The binder covers a mostly acidic patch on its target, a DJ-1/PfpI domain-containing protein from Candidatus Micrarchaeum sp. Helices supply carboxylates and methionines to this surface, and a neighboring loop adds a tyrosine and a histidine. Every structure and binding effect described here is predicted by computation, and none has been measured.

Target sequence: MKVLVFIPPNDFKDESLEMVKMFFDRWKVENKLTSYSKKDCVGYHGATYTPDINTNRVDPSDYDGIVLIDGKGVDTYKLYEFRPLLDLIMQFNNSGKLICAIGNATKIVARANIIKGKKIAKPEEEETRRAVVLFHGVPAEEGYAISDNIATISSYESIEQAMPEVLERIGVK

Starting binder, a 64-residue minibinder: MPISDDEFRVLLRILRRAQRNLERIKEAGGDEAERHRQFRRAKRQIRILREMIARAEERRRRAQ

Backbone model:
């Protein structure tokens, strides 16, 4: 089991990434960090990570899914228009592989045009909520939602509740 | 309490990192205007982290 974790190049939410990494470490899930480039990525609270692989170099056949980390960098870098990422998400979706988005990273999944009719956790950001409606997602009341292969988490505060179910869904025991 | 305790550990680790970063900015040389902007941002981020920790503490208390 090998999962990609996508972070914005700047201003990703440290708390979201650190919580995800903690769960992957606890459940022994191999994971690789990816981003816009291989340059160091800096979180909103100062975490610095060097990506393992550039997103445009990813072979989707090597991975079982992707987790998209939220943050202001999603908007700054317009990651919902970053074609290599959108193409990667579409390829994972076509294979029924996990796609997990936290907070405003849900906009990226919406813009990949794969959320029609899917239950989508209601993000805190109004613009992201609007994108969910625009792309015909079905807002959920819970802090996270899983619909087929698509998992959405409203904010880092819901990762704790969501992640065990997400990991079970992809076959981690 | 396995998961809730881990949330506190994560948030506290991030806070300690933010505090170390603030100290680095105070001691750094270079462009003064940029240093002041970084300092103000770092202070704001520490305030936000403390509020997040307080909220997480509240959630744990209610779950007990």
């Amino acid at each position: 089991m090998k999962v990609l974790v996508f972070i914005p190049p700047n201003d990703f939410k440290d708390e979201s990434l650190e919580m995800v990494k903690m769960f992957f470490d606890r459940w022994k899930v191999e994971n690789k960090l990816t981003s816009y480039s291989k340059k160091d990525c800096v979180g909103y609270h100062g975490a610095t990570y060097t990506p393992d692989i550039n997103t445009n170099r990813v072979d989707p056949s090597d991975y079982d899914g992707i987790v998209l980390i939220d943050g202001k960098g999603v908007d700054t870098y317009k990651l919902y228009e970053f074609r290599p990422l959108l193409d990667l998400i579409m390829q994972f979706n076509n294979s029924g592989k996990l796609i997990c988005a936290i907070g405003n990273a849900t906009k990226i999944v919406a813009r990949a045009n794969i959320i029609k009719g899917k239950k989508i956790a209601k993000p805190e950001e109004e613009e992201t909520r609007r994108a969910v409606v625009l792309f015909h997602g079905v807002p959920a009341e819970e802090g996270y939602a899983i619909s087929d292969n698509i998992a959405t988490i409203s904010s880092y505060e819901s990762i704790e509740q969501a992640m065990p179910e997400v990991l079970e869904r992809i076959g981690v025991k | 309490m396995p998961i809730s305790d881990d949330e506190f550990r994560v948030l506290l680790r991030i806070l300690r990192r933010a505090q170390r970063n603030l100290e680095r900015i105070k001691e750094a040389g270079g462009d003064e205007a940029e240093r002041h902007r970084q300092f103000r941002r770092a202070k704001r981020q520490i305030r936000i982290l403390r509020e997040m920790i307080a909220r997480a503490e509240e959630r744990r208390r209610r779950a007990q």

The binder's first helix lies along target D14, E15, E18, M19 and M22. Its second reaches from target Y44 and H45 to Y156 and E157. Each design is compared with the parent, the best design so far, and mutations always refer to the binder.

## Design 1: positions 13 and 17

R13→K + R17→L, in the first helix, is disfavored by the calculation. Lysine preserves position 13's salt bridge to target E18. Leucine, however, only grazes the target where R17 paired with D14 and E18. Losing that positive charge is the likelier cause, though neither mutation is tested alone.

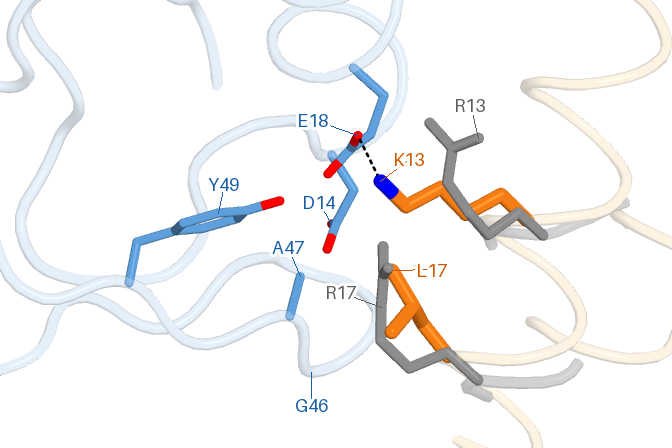
R13→K + R17→L near target D14, E18 and A47, with old side chains gray, new ones orange and target residues blue. Only one of the repeated predictions is pictured each time, with dashes for its possible hydrogen bonds; only those that persist from model to model count as bonds in the text.

## Design 2: position 14

The calculation strongly disfavors I14→T. In the parent, this first-helix isoleucine rests against target D14, E15, E18 and H45; with threonine, no reliable binding arrangement emerges. Even charged residues offer carbon atoms to pack against, and the smaller, polar threonine probably covers them poorly.

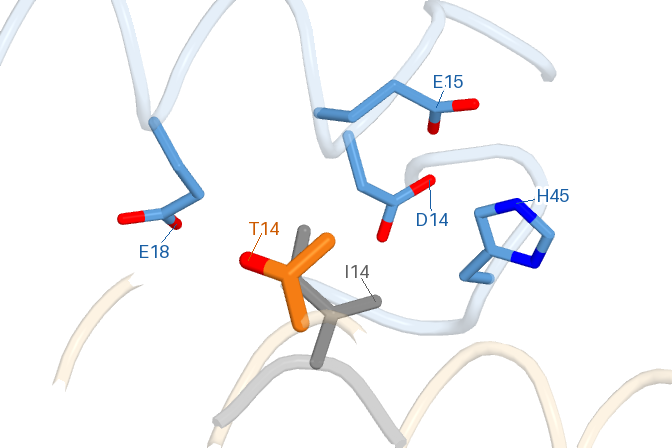
I14→T beside target D14, E15, E18 and H45.

## Design 3: position 49

L49→F, in the second helix, is heavily disfavored. Leucine leans on target H45, whereas the phenylalanine variant cannot be placed with confidence. A rigid ring may be too bulky here.

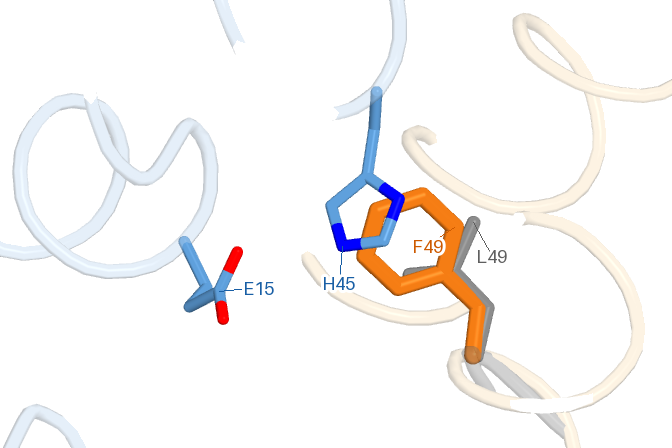
L49→F, superimposed on the parent's pose, near target E15 and H45.

## Design 4: positions 10 and 14

V10→I + I14→L is disfavored by a wide margin. Binder V10 sits against target E18 and M19, one helical turn from I14, and with both replaced the docking becomes uncertain. Both positions remain hydrophobic, so shape seems to matter, although either mutation could be responsible.

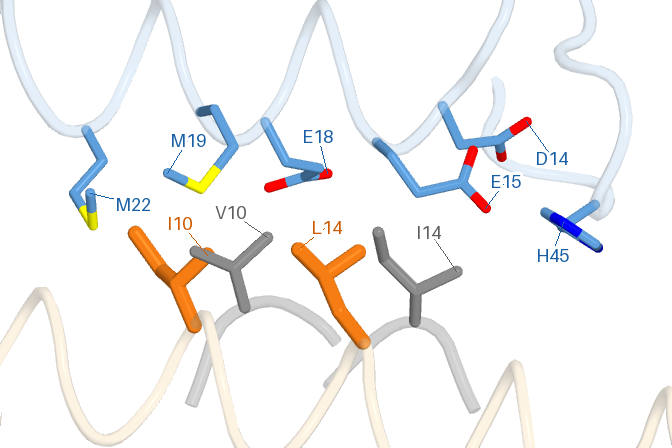
V10→I + I14→L near target D14, E15, E18, M19 and M22.

## Design 5: positions 10 and 45

For V10→A + Q45→K, the calculation is strongly unfavorable. Parent Q45, in the second helix, hydrogen-bonds to the backbone of target Y44 and lies against H45. The variant has no dependable pose. Alanine may leave a gap, or lysine may fit the loop badly; the pair cannot separate these explanations.

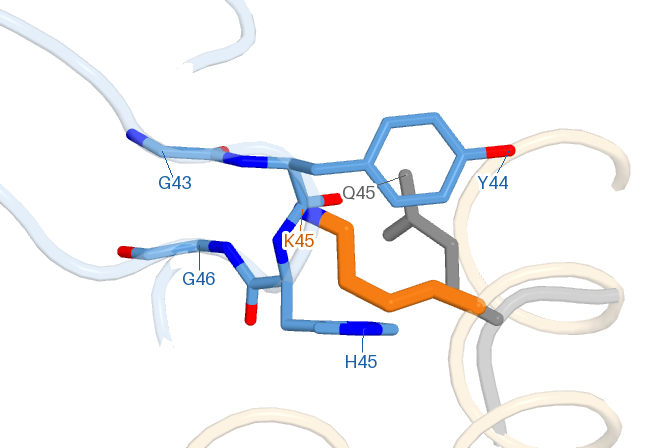
Q45→K, overlaid on the parent's pose, beside target Y44, H45 and G46.

## Design 6: position 42

A42→V is favored by the calculation. This second-helix alanine makes no lasting contact, while valine reaches target Y44 and H45, plausibly filling space beside their rings. The binder also shifts: its E7 gains contact with target M22, and its I14 leaves target D14 and H45. This design becomes the parent.

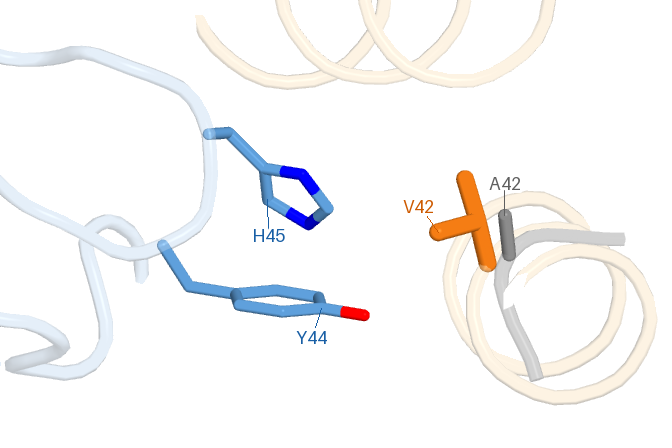
A42→V near target Y44 and H45, with the old binder superimposed on the new pose.

## Design 7: positions 41 and 44

The calculation favors R41→E + R44→Y, both in the second helix. Glutamate rests on target Y44, as arginine did. Binder R44 only brushed target E124, and its replacement finds no steady partner. Meanwhile, binder Q45 trades a hydrogen bond with target H45 for one with Y156. These contacts do not clearly explain the gain, and both mutations are carried forward.

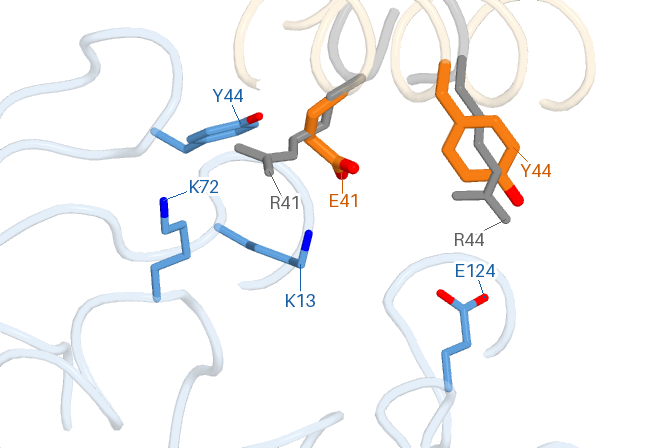
R41→E + R44→Y with target K13, Y44, K72 and E124.

## Design 8: position 18

A18→I is strongly disfavored. The first-helix alanine tucks against target H45, but isoleucine holds no contact and the binder docks differently. A side chain that branches so near the backbone probably crowds this close approach.

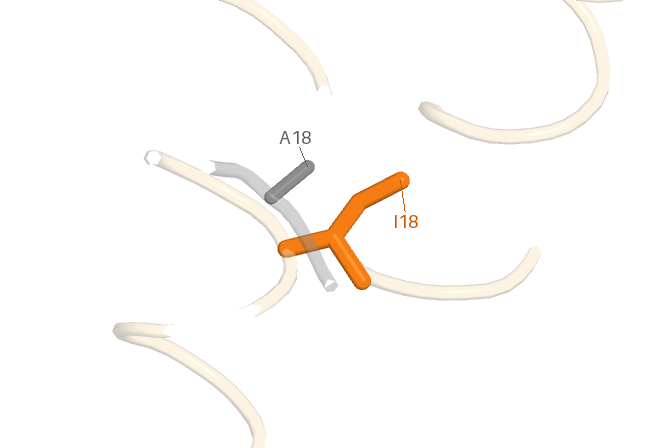
A18→I, with the old binder overlaid on the new pose and no target residue near enough to draw.

## Design 9: position 45

Q45→D comes out favored. Glutamine touches and hydrogen-bonds to target Y156; the shorter aspartate does so with both Y156 and H45. Binder E41 now hydrogen-bonds to target Y44 and forms a salt bridge with K72, while binder Y44 hydrogen-bonds to target E157. This wider polar network apparently outweighs placing a negative charge near target E15. The parent now carries D45.

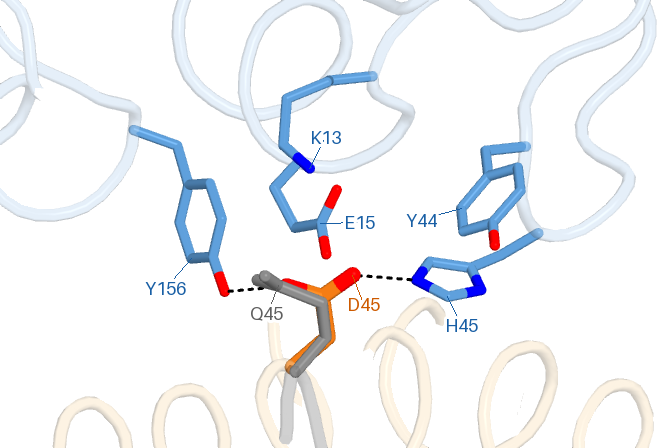
Q45→D among target K13, E15, Y44, H45 and Y156.

## Design 10: position 11

The calculation weighs heavily against L11→F. Leucine, in the first helix, nestles against target M19. Phenylalanine keeps no stable contact and the binder adopts another pose, suggesting that a ring cannot fit where leucine does.

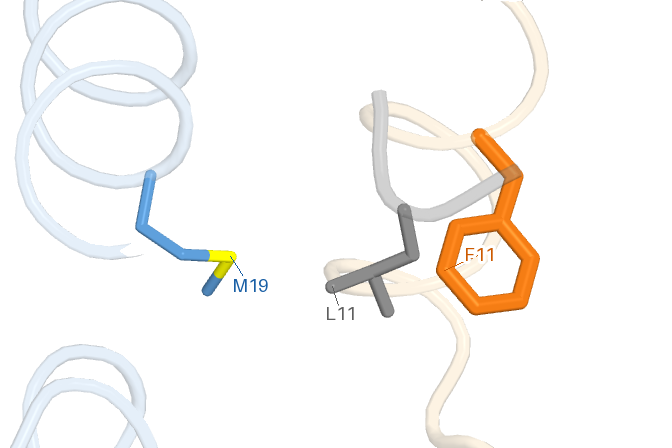
L11→F with target M19.

## Design 11: positions 17 and 59

R17→V + R59→K is sharply disfavored. Lysine retains the second helix's salt bridge to target E160. Valine still touches target H45 but forfeits the salt bridges to D14 and E18. As in design 1, the evidence points toward the loss of R17 without isolating it.

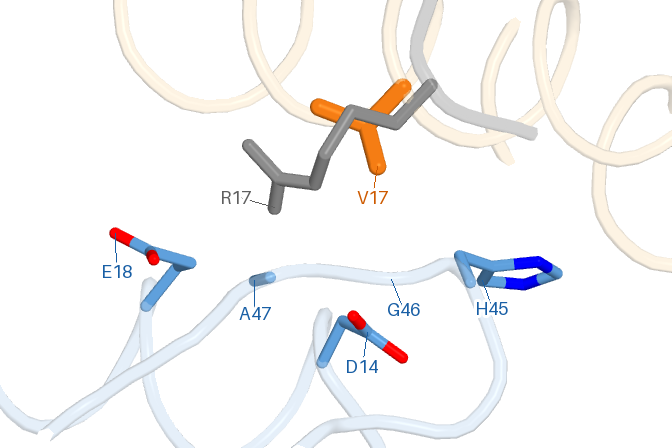
R17→V near target D14, E18, H45 and A47.

## Design 12: positions 14 and 49

With I14→H + L49→E, the design is strongly disfavored. Both original side chains press on target E15; neither replacement holds a contact, and the pose changes. Glutamate could be repelled by E15, and histidine could fit poorly in isoleucine's place.

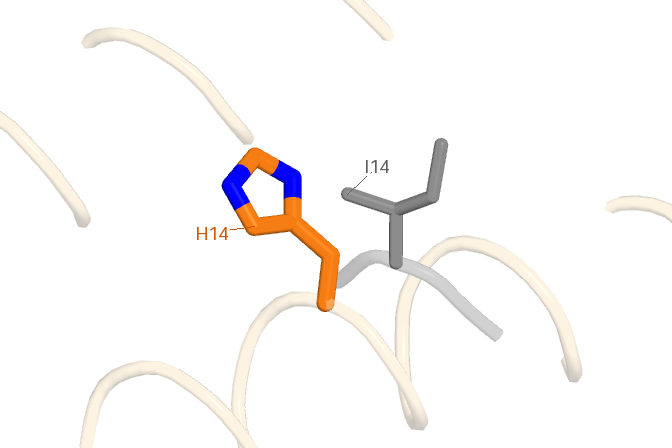
I14→H, with the old binder placed on the new pose and no target residue within drawing range.

## Design 13: position 3

The calculation is essentially indifferent to I3→Y. In the binder's N-terminal loop, isoleucine contacts target M22, F23, R26 and W27. Tyrosine instead lies against target E160 and hydrogen-bonds to it, perhaps an even exchange. The parent stays unchanged.

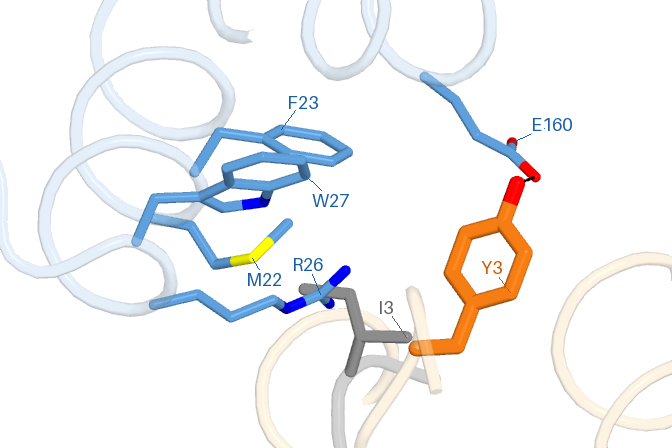
I3→Y with target M22, F23, R26, W27 and E160.

## Design 14: positions 21 and 52

N21→H + M52→I is favored by the calculation. In the first helix, histidine keeps asparagine's hydrogen bonds to target H45 and the Y44 backbone, and adds packing against both residues. In the second, isoleucine rests on target Y156 as methionine did. Binder E7 also gains a salt bridge to target R26. The added ring is a plausible contributor, but credit belongs to the pair, and both enter the parent.

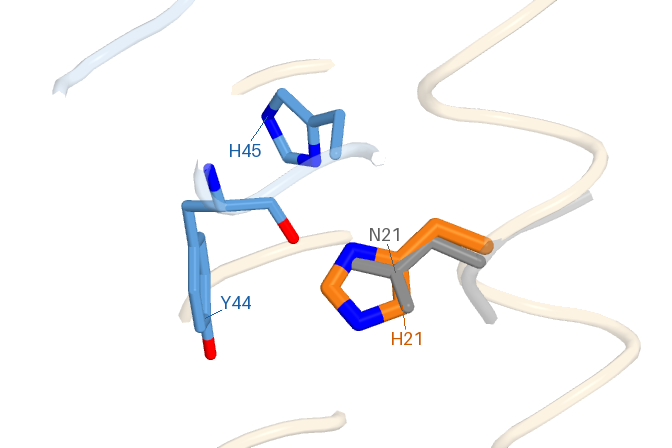
N21→H beside target Y44 and H45.

## Design 15: positions 11 and 14

L11→Q + I14→M is heavily disfavored. Leucine packs against target M19 and M22, whereas polar glutamine merely skims M19 and Y156. Methionine keeps position 14's contacts with target E15 and E18 and adds D14. Lost hydrophobic packing at position 11 is a reasonable suspect, though methionine may also contribute.

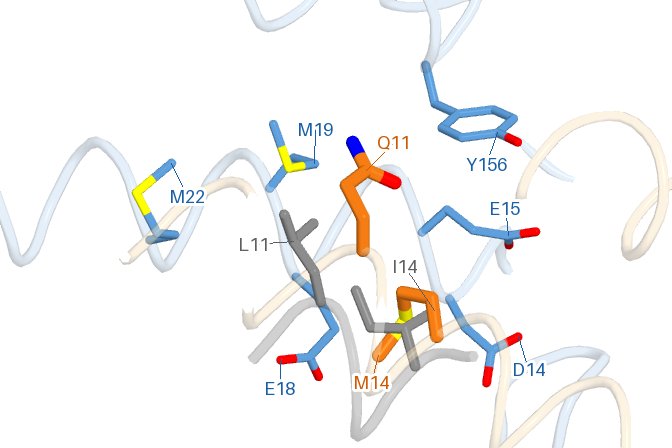
L11→Q + I14→M near target D14, E15, E18, M19 and M22.

## Design 16: positions 3 and 24

I3→Y + R24→A is neither favored nor disfavored. In this parent, I3 only grazes target R26; tyrosine reaches M22 and F23 and hydrogen-bonds to E160. Alanine removes the first helix's glancing contact between R24 and target H45. Both positions seem peripheral, and neither mutation is kept.

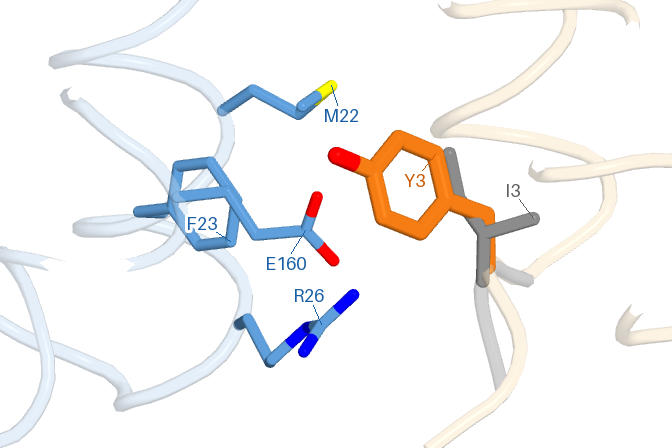
I3→Y with target M22, F23, R26 and E160.

## Design 17: position 18

The calculation disfavors A18→F. Phenylalanine keeps alanine's contact with target H45 and adds E15, but the second helix suffers: binder V42 loses target Y44, and binder Y44 loses its hydrogen bond to target E157. As with isoleucine, extra bulk here seems to disturb the fit.

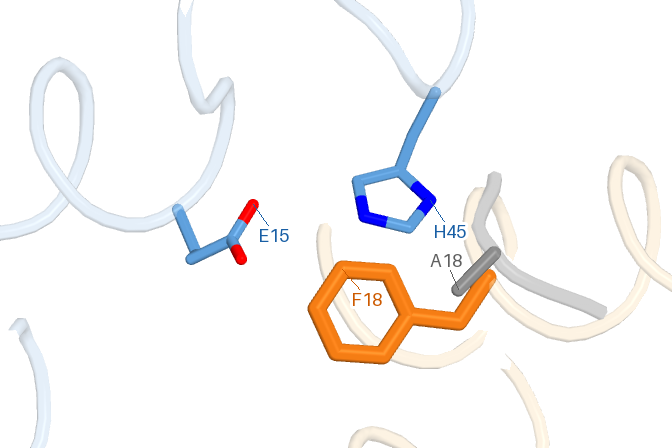
A18→F beside target E15 and H45.

## What the target wants

The best design overall is design 14, carrying N21→H + R41→E + A42→V + R44→Y + Q45→D + M52→I. The calculation strongly favors it over the starting binder and models its interface with confidence.

Final binder: MPISDDEFRVLLRILRRAQRHLERIKEAGGDEAERHRQFREVKYDIRILREIIARAEERRRRAQ

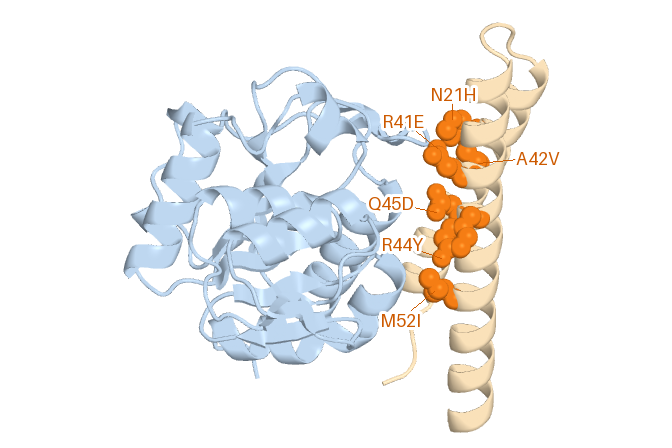
The final complex, with the target pale blue, the binder pale orange and side chains that differ from the start as orange spheres.

Along the first helix, the predictions favor aliphatic residues of specific shape: V10 and L11 against the target's methionines, and I14 against E15 and E18. They also favor keeping R17 paired with target D14 and E18, and a small alanine at position 18.

Around target Y44 and H45, the favored design combines V42 for packing with H21 and D45 for hydrogen bonds. Binder D45 also bonds to target Y156. Although the patch is mostly acidic, binder E41 and D45 find positive partners in target K72 and K13. Binder L49 covers target E15, and I52 covers Y156. Support for H21, E41, Y44 and I52 on the binder comes only from paired mutations.

The predictions argue against aromatic rings at binder positions 11, 18 and 49, isoleucine at 18, threonine at 14 and, less directly, uncharged residues at 17. Position 3 accepts isoleucine or tyrosine with little predicted difference.